# An Antibody Fv Against a Phage Tail Assembly Chaperone

The surface covered by the binder combined helices with a loop rich in polar residues. It belonged to the phage tail assembly chaperone (TAC) from Bacillota, and the binder was an antibody Fv. Nothing was assayed: all structures and effects on binding were computed predictions.

Target sequence: MRYTEFKVGDNEYKLRLAANEMVNIEKKIGANILDIFMKEGQIPTMEELLMVLHGSLQKFQHNITLADTYDIYDEYVDDGGTFEDLIEVIIDVFEVSGFFKKEDLEEGKKKLEESQKKKSK

Starting Fv: VH: QVQLVQSGAEVKKPGASVKVSCKAFGYTFTDYDIHWVRQAPGQGLEWVGWIDPENGKTKYAQKFQGRVTMTRDTSISTAYMELSRLRSDDTAVYYCARMNYGDEYGSFDVWGQGTMVTVSS VL: DIQMTQSPSSVSASVGDRVTIACRASQDLYGELNWYQQRPGKAPQLLIYAASNLHSGVPSRFSGSGSGTDFTLTINSLQPEDFATYYCQQFFRLPLTFGGGTKLEIK

Co-folded model of the target and the binder:
């Protein structure tokens, strides 16, 4: 089963976002989660980020509450992690959970870089 | 139909122990945590703790730590709560409840009928 | 621990009335609040989950609202079977805690 490894302190978490968890989060937020995390010019709120992290913990660690997830974030920062680092972890969670293919993201980045070079000349 | 059926009423003296059973029907017992909640006569509801039937992991409210033990027998789909060193203020109805981890995440969607435990000298 | 305060502690009402019950938390719950109904001599039953969502099979005369620390259960057009005690319950943080209850009595 595919998952993203997420180490915080002495703990090793497995992250996977199930479809029902994604639907539940979107109902709470009232917006498309992929857009919030992946659309250029958008930055998730702390609440949005930690709701997604909480949902991503449920598949393998269902006993973790939302309050626990806030504590996990604080420990992650104590380990030297950042808000932006966690966004990148969540993007990897979306890929392993089947919301997009990593190859398609990398191909899109290549095409964009090539396009920008042509325009600047 | 999904239901939880508890053992019958108990009368105990101070200092004794009581063990209440909660048998699950109509669903996969190991898929849902079982929580225990008590209600003293004429009073509100108080959370005691939970057990994960799949692996036997537990968490107890601090008030009960050291006096409560939650176990399960997966072969007969039954959870147990044992409370030791009983006092008169442990007199209450003890409920088991199933925690929903699906569409109604975080709710107690199924409750047992309750078990009256009376502690008197 | 998160303190849950319900008001009023009791209310008298007639069949057909609209009743509103308040629940206040000692800290933000981020919508992680449930409502239960308990009829005399019976176990509690789920009414509302995650602040505003009806549990399967609950009549539409029940509704929940609120956010942050302040939540409300509303019963429109009270029916005879609605005379019971109502509890809010937070699931944001362990230990899980309940409000003190609101007893709804026939006038």
């Amino acid at each position: 089963m595919r998952y993203t490894e997420f180490k915080v302190g002495d703990n090793e978490y497995k992250l996977r976002l199930a479809a029902n968890e994604m639907v539940n989060i979107e109902k709470k937020i009232g917006a498309n989660i992929l857009d919030i995390f992946m659309k250029e010019g958008q930055i998730p709120t702390m609440e949005e980020l930690l709701m997604v992290l909480h949902g991503s913990l449920q598949k393998f660690q269902h006993n973790i509450t939302l309050a626990d997830t806030y504590d996990i974030y604080d420990e992650y920062v104590d380990d030297g992690g950042t808000f932006e680092d966690l966004i990148e972890v969540i993007i990897d969670v979306f890929e392993v959970s089947g919301f997009f293919k990593k190859e398609d993201l990398e191909e899109g980045k290549k095409k964009l870089e090539e396009s920008q070079k042509k325009k600047s000349k | 139909q999904v239901q939880l059926v508890q053992s019958g009423a108990e009368v105990k003296k101070p200092g004794a122990s009581v063990k209440v059973s909660c048998k699950a029907f109509g669903y996969t017992f190991t898929d849902y945590d079982i929580h225990w909640v008590r209600q003293a006569p004429g009073q509100g509801l108080e959370w005691v703790g939970w057990i994960d039937p799949e692996n036997g992991k537990t968490k107890y409210a601090q008030k009960f730590q050291g006096r409560v033990t939650m176990t399960r027998d997966t072969s007969i789909s039954t959870a147990y709560m044992e409370l030791s060193r009983l006092r008169s203020d442990d007199t209450a109805v003890y409920y088991c409840a199933r925690m929903n981890y699906g569409d109604e995440y975080g709710s107690f969607d199924v409750w047992g009928q309750g078990t009256m435990v009376t502690v008197s000298s | 621990d998160i303190q849950m305060t319900q008001s009023p502690s009791s209310v008298s009402a007639s069949v057909g009335d609209r009743v509103t019950i308040a629940c206040r938390a000692s800290q933000d719950l981020y919508g992680e609040l449930n409502w239960y109904q308990q009829r005399p001599g019976k176990a509690p039953q789920l009414l509302i989950y995650a602040a505003s969502n009806l549990h399967s099979g609950v009549p539409s005369r029940f509704s929940g609202s609120g956010s942050g620390t302040d939540f409300t259960l509303t019963i429109n057009s009270l029916q005879p079977e609605d005379f019971a005690t109502y509890y809010c319950q937070q699931f944001f943080r362990l230990p899980l805690t309940f409000g003190g209850g609101t007893k709804l009595e026939i006038k």

Numbering ran sequentially along each chain, following no antibody scheme. Initially, the heavy chain met target H54, Q58, H62 and N63, while the light chain covered target K28, E47, L66, A67 and Y70. Each candidate was built on the best design so far, the parent sequence.

## 1. Light-chain R93Q and L94Y

Light-chain R93Q and L94Y, in CDR-L3, strengthened predicted binding. Glutamine rested against target A67 as arginine had. Where leucine had grazed target T65, tyrosine lay against it and hydrogen-bonded to the backbone of target N63, suggesting that a hydroxyl-bearing ring suited this loop. The light-chain F92 backbone also gained a hydrogen bond to target T65. Both replacements were kept.

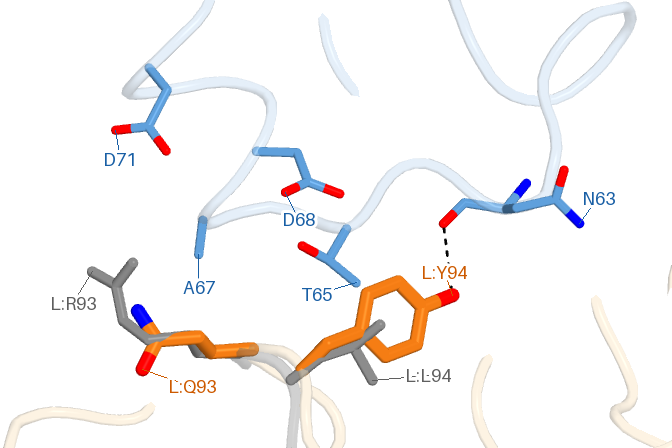
Light-chain L94Y and R93Q near target N63, T65 and A67, with old side chains gray, new ones orange and target residues blue. Only one of the repeated predictions is pictured each time, with dashes for its possible hydrogen bonds; a bond that most other predictions lack is treated as absent in the text.

## 2. Heavy-chain D33E and G102L

The binder was altered by heavy-chain D33E and G102L, and its modelled grip loosened greatly. Aspartate had hydrogen-bonded to target H62 and N63, while glycine had skirted target N20 and N24. Larger side chains may have crowded either site, but the candidate could not be placed reliably. It was dropped.

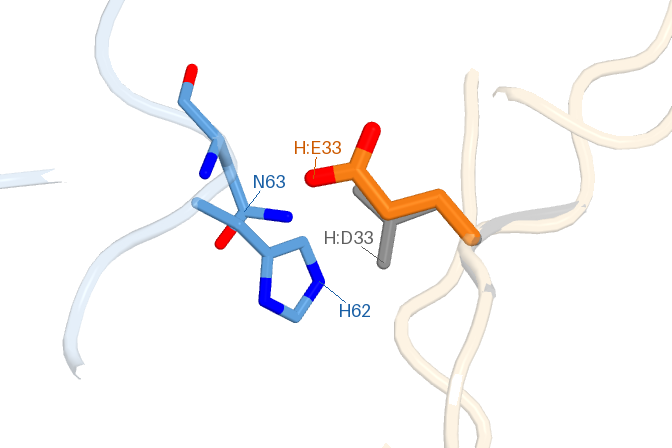
Heavy-chain D33E, overlaid on the parent pose, beside target H62 and N63.

## 3. Heavy-chain G102E

Adding heavy-chain G102E alone was predicted to make binding much weaker, so glycine stayed. The new residue's backbone hydrogen-bonded to target N20, but heavy-chain Y105 moved from target H54 to K28, and light-chain E32 left target L66. Glycine's small size or backbone freedom probably supported the shape of CDR-H3.

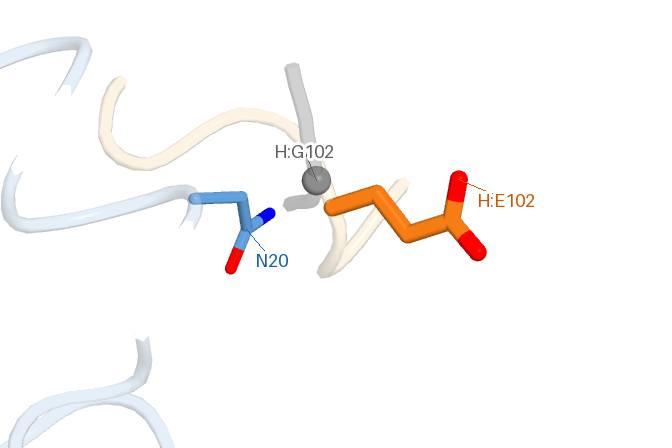
Heavy-chain G102E beside target N20.

## 4. Heavy-chain D33T and D103Y, light-chain Q93W

Heavy-chain D33T and D103Y with light-chain Q93W strongly destabilized the modelled complex and were discarded. Threonine removed the carboxylate that had bonded to target H62 and N63. Tyrosine added bulk at a faint contact with target N20 and N24, as tryptophan did beside target A67. Without a dependable structure, the cause remained open.

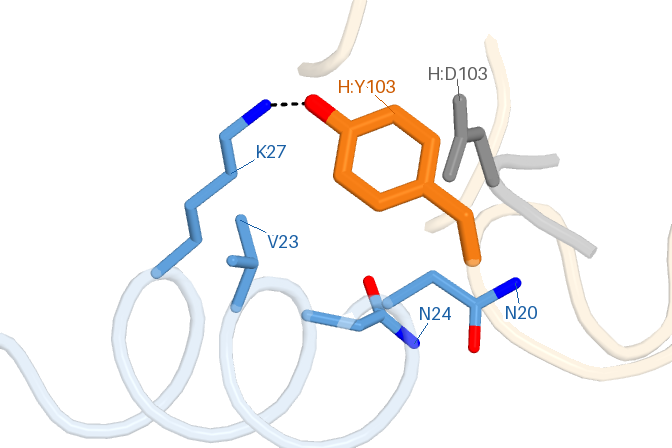
Heavy-chain D103Y near target N20, V23, N24 and K27.

## 5. Heavy-chain D33Q, D52Q and Y105L

Heavy-chain D33Q, D52Q and Y105L weakened predicted binding sharply, and the parent sequence stood. Both aspartates had faced target H62 and N63, and the tyrosine had engaged target H54 and Q58. No trustworthy arrangement emerged, as with the earlier candidates replacing heavy-chain D33, which implicated that residue without isolating it.

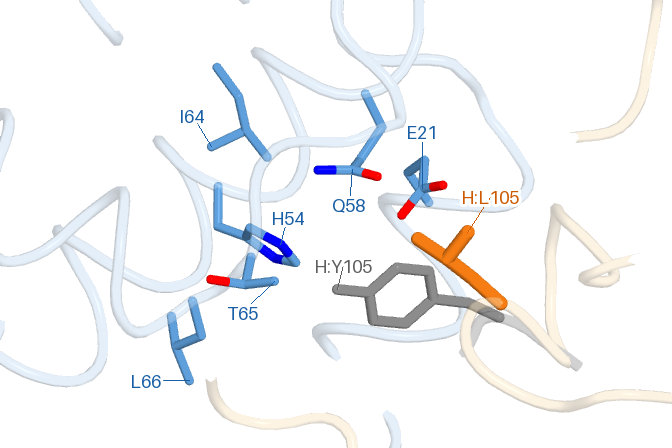
Heavy-chain Y105L, overlaid on the parent pose, near target E21, H54 and Q58.

## 6. Heavy-chain M99R, light-chain Y30L and A50S

The binder received heavy-chain M99R with light-chain Y30L and A50S, and its computed grip tightened. Methionine had made no lasting contact, whereas arginine, a long hydrogen-bond donor, reached the backbone of target H62. Leucine preserved tyrosine's contacts with target E47, L66 and Y70 and added M51, plausibly fitting this partly nonpolar patch better. Serine merely brushed target K28. All were carried forward, their contributions unresolved.

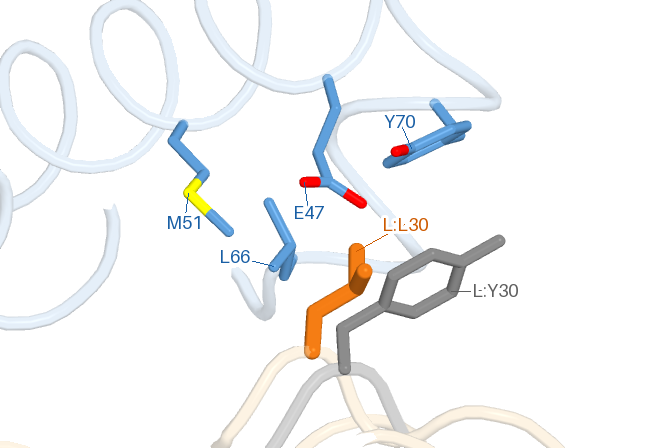
Light-chain Y30L among target E47, M51, L66 and Y70.

## 7. Heavy-chain R99M, light-chain L30Y and F92R

Introducing heavy-chain R99M with light-chain L30Y and F92R was predicted to make binding far weaker. The candidate had no reliable placement and was set aside. Besides reversing recent replacements, it put a charge where phenylalanine had nestled against target L66 and A67. Since the restored residues had been tolerated before, that arginine was the likeliest cause.

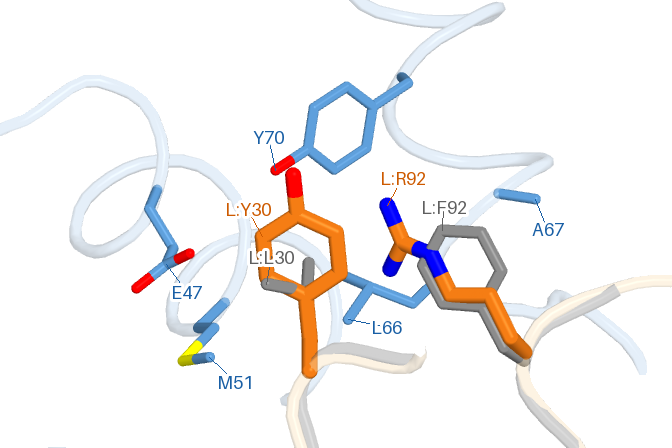
Light-chain F92R and L30Y, overlaid on the parent pose, near target E47, M51, L66, A67 and Y70.

## 8. Heavy-chain W50S, light-chain F91M and Q93S

The outcome of heavy-chain W50S with light-chain F91M and Q93S was a much less stable predicted complex. The serines gave up tryptophan's contact with target N63 and most of glutamine's with target A67, while methionine, like phenylalanine, only skimmed target T65. Lost packing apparently outweighed new hydrogen bonds elsewhere to target H62 and N20. None was retained.

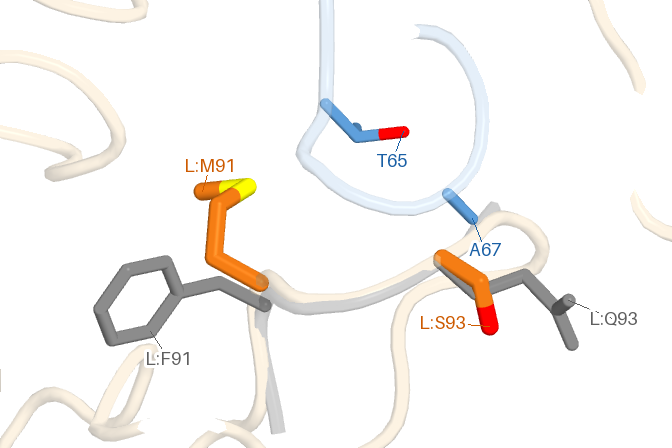
Light-chain Q93S and F91M beside target T65 and A67.

## 9. Light-chain Q93R and Y94N

Light-chain Q93R and Y94N weakened predicted binding and were rejected. Arginine still leaned on target A67, but asparagine lost tyrosine's hydrogen bond to the target N63 backbone and its close fit with target T65. Polarity without reach seemed insufficient here.

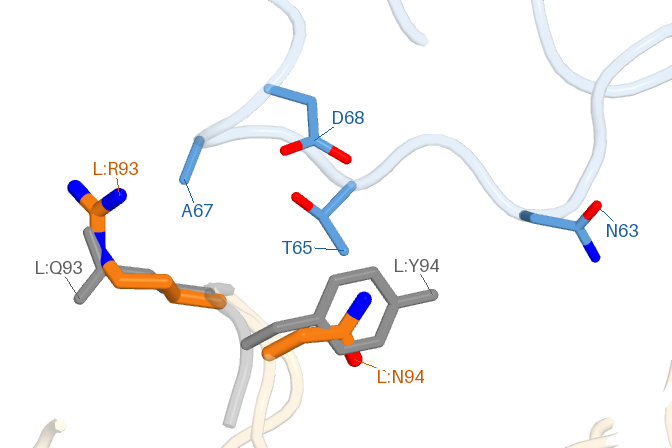
Light-chain Y94N and Q93R near target N63, T65, A67 and D68.

## 10. Heavy-chain N100P

The binder was changed by heavy-chain N100P, and its predicted hold tightened. Neither residue contacted the target steadily, so proline probably acted by constraining CDR-H3. Heavy-chain D33 and H35 gained contacts with target N63, and heavy-chain D52 settled against target H62. Meanwhile, heavy-chain R99 lost its bond to the target H62 backbone, and heavy-chain Y105 left target H54. This candidate became the parent sequence.

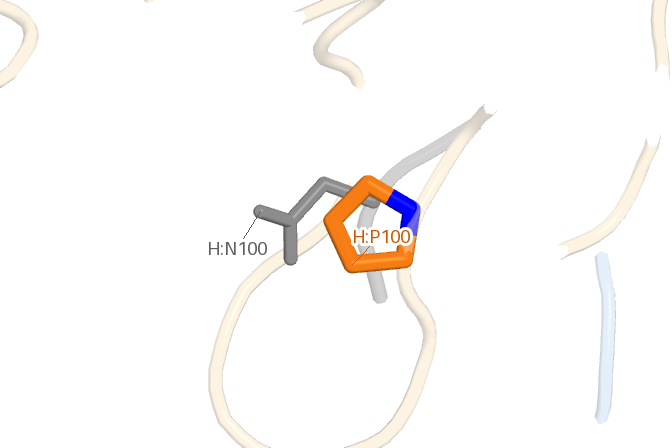
Heavy-chain N100P, with the old binder overlaid on the new pose and no target residue near enough to draw.

## 11. Heavy-chain T30N, light-chain S52Q and Y94Q

Adding heavy-chain T30N with light-chain S52Q and Y94Q was expected to make binding much weaker, and none was adopted. The heavy-chain position had no steady contact either way. The light-chain replacements removed hydrogen bonds to target K27 and the target N63 backbone, respectively, which plausibly explained the loss even though light-chain Q94 still met target T65.

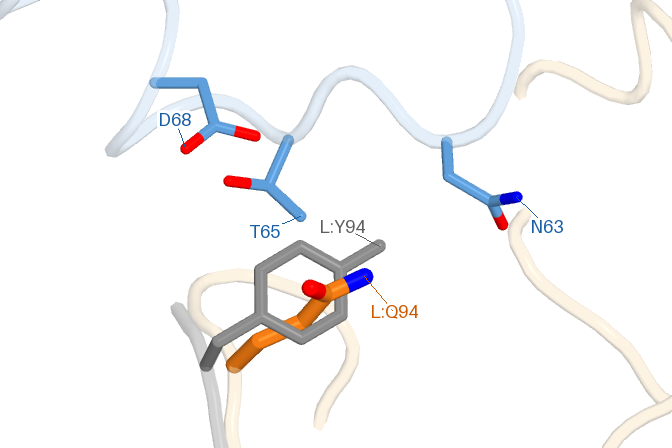
Light-chain Y94Q near target N63, T65 and D68.

## 12. Heavy-chain D52G and Y105Q

Heavy-chain D52G and Y105Q left the modelled complex about as stable as before. Glycine surrendered the contact with target H62. Glutamine, like tyrosine, lay against target E21, but hydrogen-bonded to the backbone of target N20 instead of to N24. Either both positions were tolerant or the effects cancelled. The parent sequence remained.

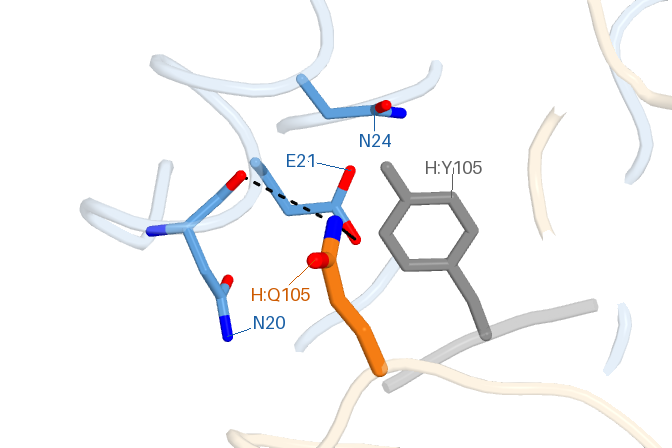
Heavy-chain Y105Q near target N20, E21 and N24, with the old binder overlaid on the new pose.

## 13. Heavy-chain E104Y

Heavy-chain E104Y, in CDR-H3, left predicted binding essentially as it was and was not kept. Neither side chain engaged the target consistently, which probably explained why exchanging a charge for a ring mattered little.

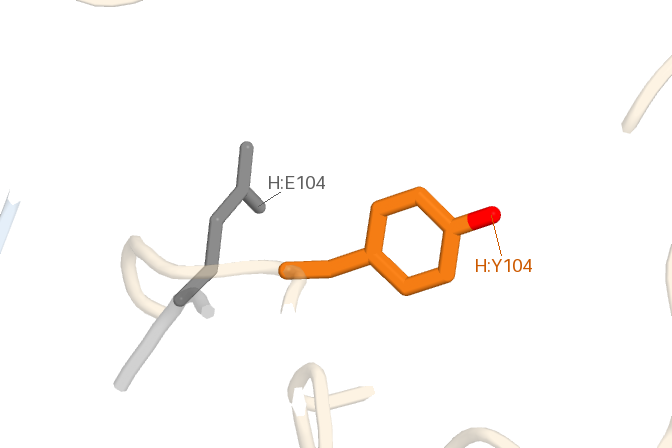
Heavy-chain E104Y, with no target residue close enough to show.

## 14. Heavy-chain D103W, light-chain N53T and F92Q

The binder was altered by heavy-chain D103W with light-chain N53T and F92Q, and its computed grip loosened greatly. Tryptophan forfeited a salt bridge with target K59, and threonine lost hydrogen bonds to target N24 and K27. Glutamine maintained backbone pairing with target A67 and extended it to L66. The lost polar contacts offered a plausible explanation, although removing the phenyl ring may also have mattered. The candidate was discarded.

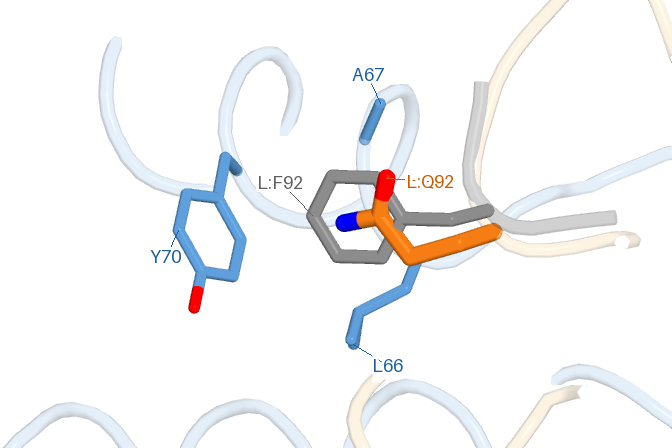
Light-chain F92Q beside target L66, A67 and Y70.

## What the target wanted from a binder

Candidate 10 was the best overall, with predicted binding far better than the starting design's. It carried heavy-chain M99R and N100P and light-chain Y30L, A50S, R93Q and L94Y.

Final Fv: VH: QVQLVQSGAEVKKPGASVKVSCKAFGYTFTDYDIHWVRQAPGQGLEWVGWIDPENGKTKYAQKFQGRVTMTRDTSISTAYMELSRLRSDDTAVYYCARRPYGDEYGSFDVWGQGTMVTVSS VL: DIQMTQSPSSVSASVGDRVTIACRASQDLLGELNWYQQRPGKAPQLLIYSASNLHSGVPSRFSGSGSGTDFTLTINSLQPEDFATYYCQQFFQYPLTFGGGTKLEIK

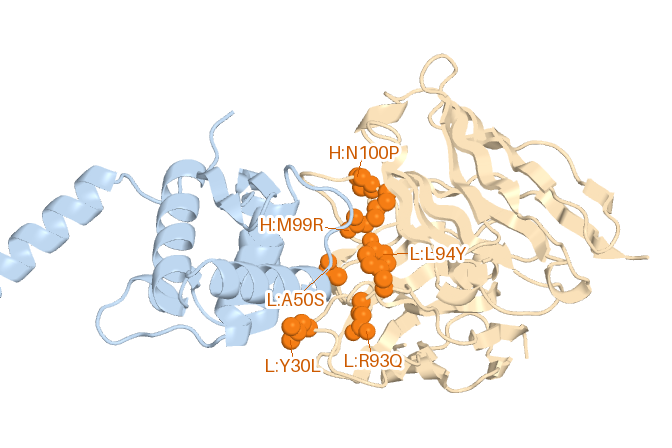
The final complex, with the target pale blue, the binder pale orange and side chains differing from the start as orange spheres.

The predictions favored surrounding target H62 and N63 with hydrogen-bonding side chains (heavy-chain D33, H35 and R99) and aromatic rings (heavy-chain W50 and Y101, light-chain Y94). Around target L66 they favored nonpolar light-chain L30 and F92. Target K59 and K28 paired with acidic heavy-chain D103 and light-chain E32, and target K27 with small, polar light-chain S52 and N53.

Single replacements supported proline at heavy-chain 100 and glycine at 102; the other preferences rested on contacts or grouped changes. Within that limit, the predictions argued against replacing heavy-chain D33, enlarging heavy-chain G102, placing a positive charge at light-chain 92, shrinking heavy-chain W50 or light-chain Y94, and removing the partners of the target's lysines.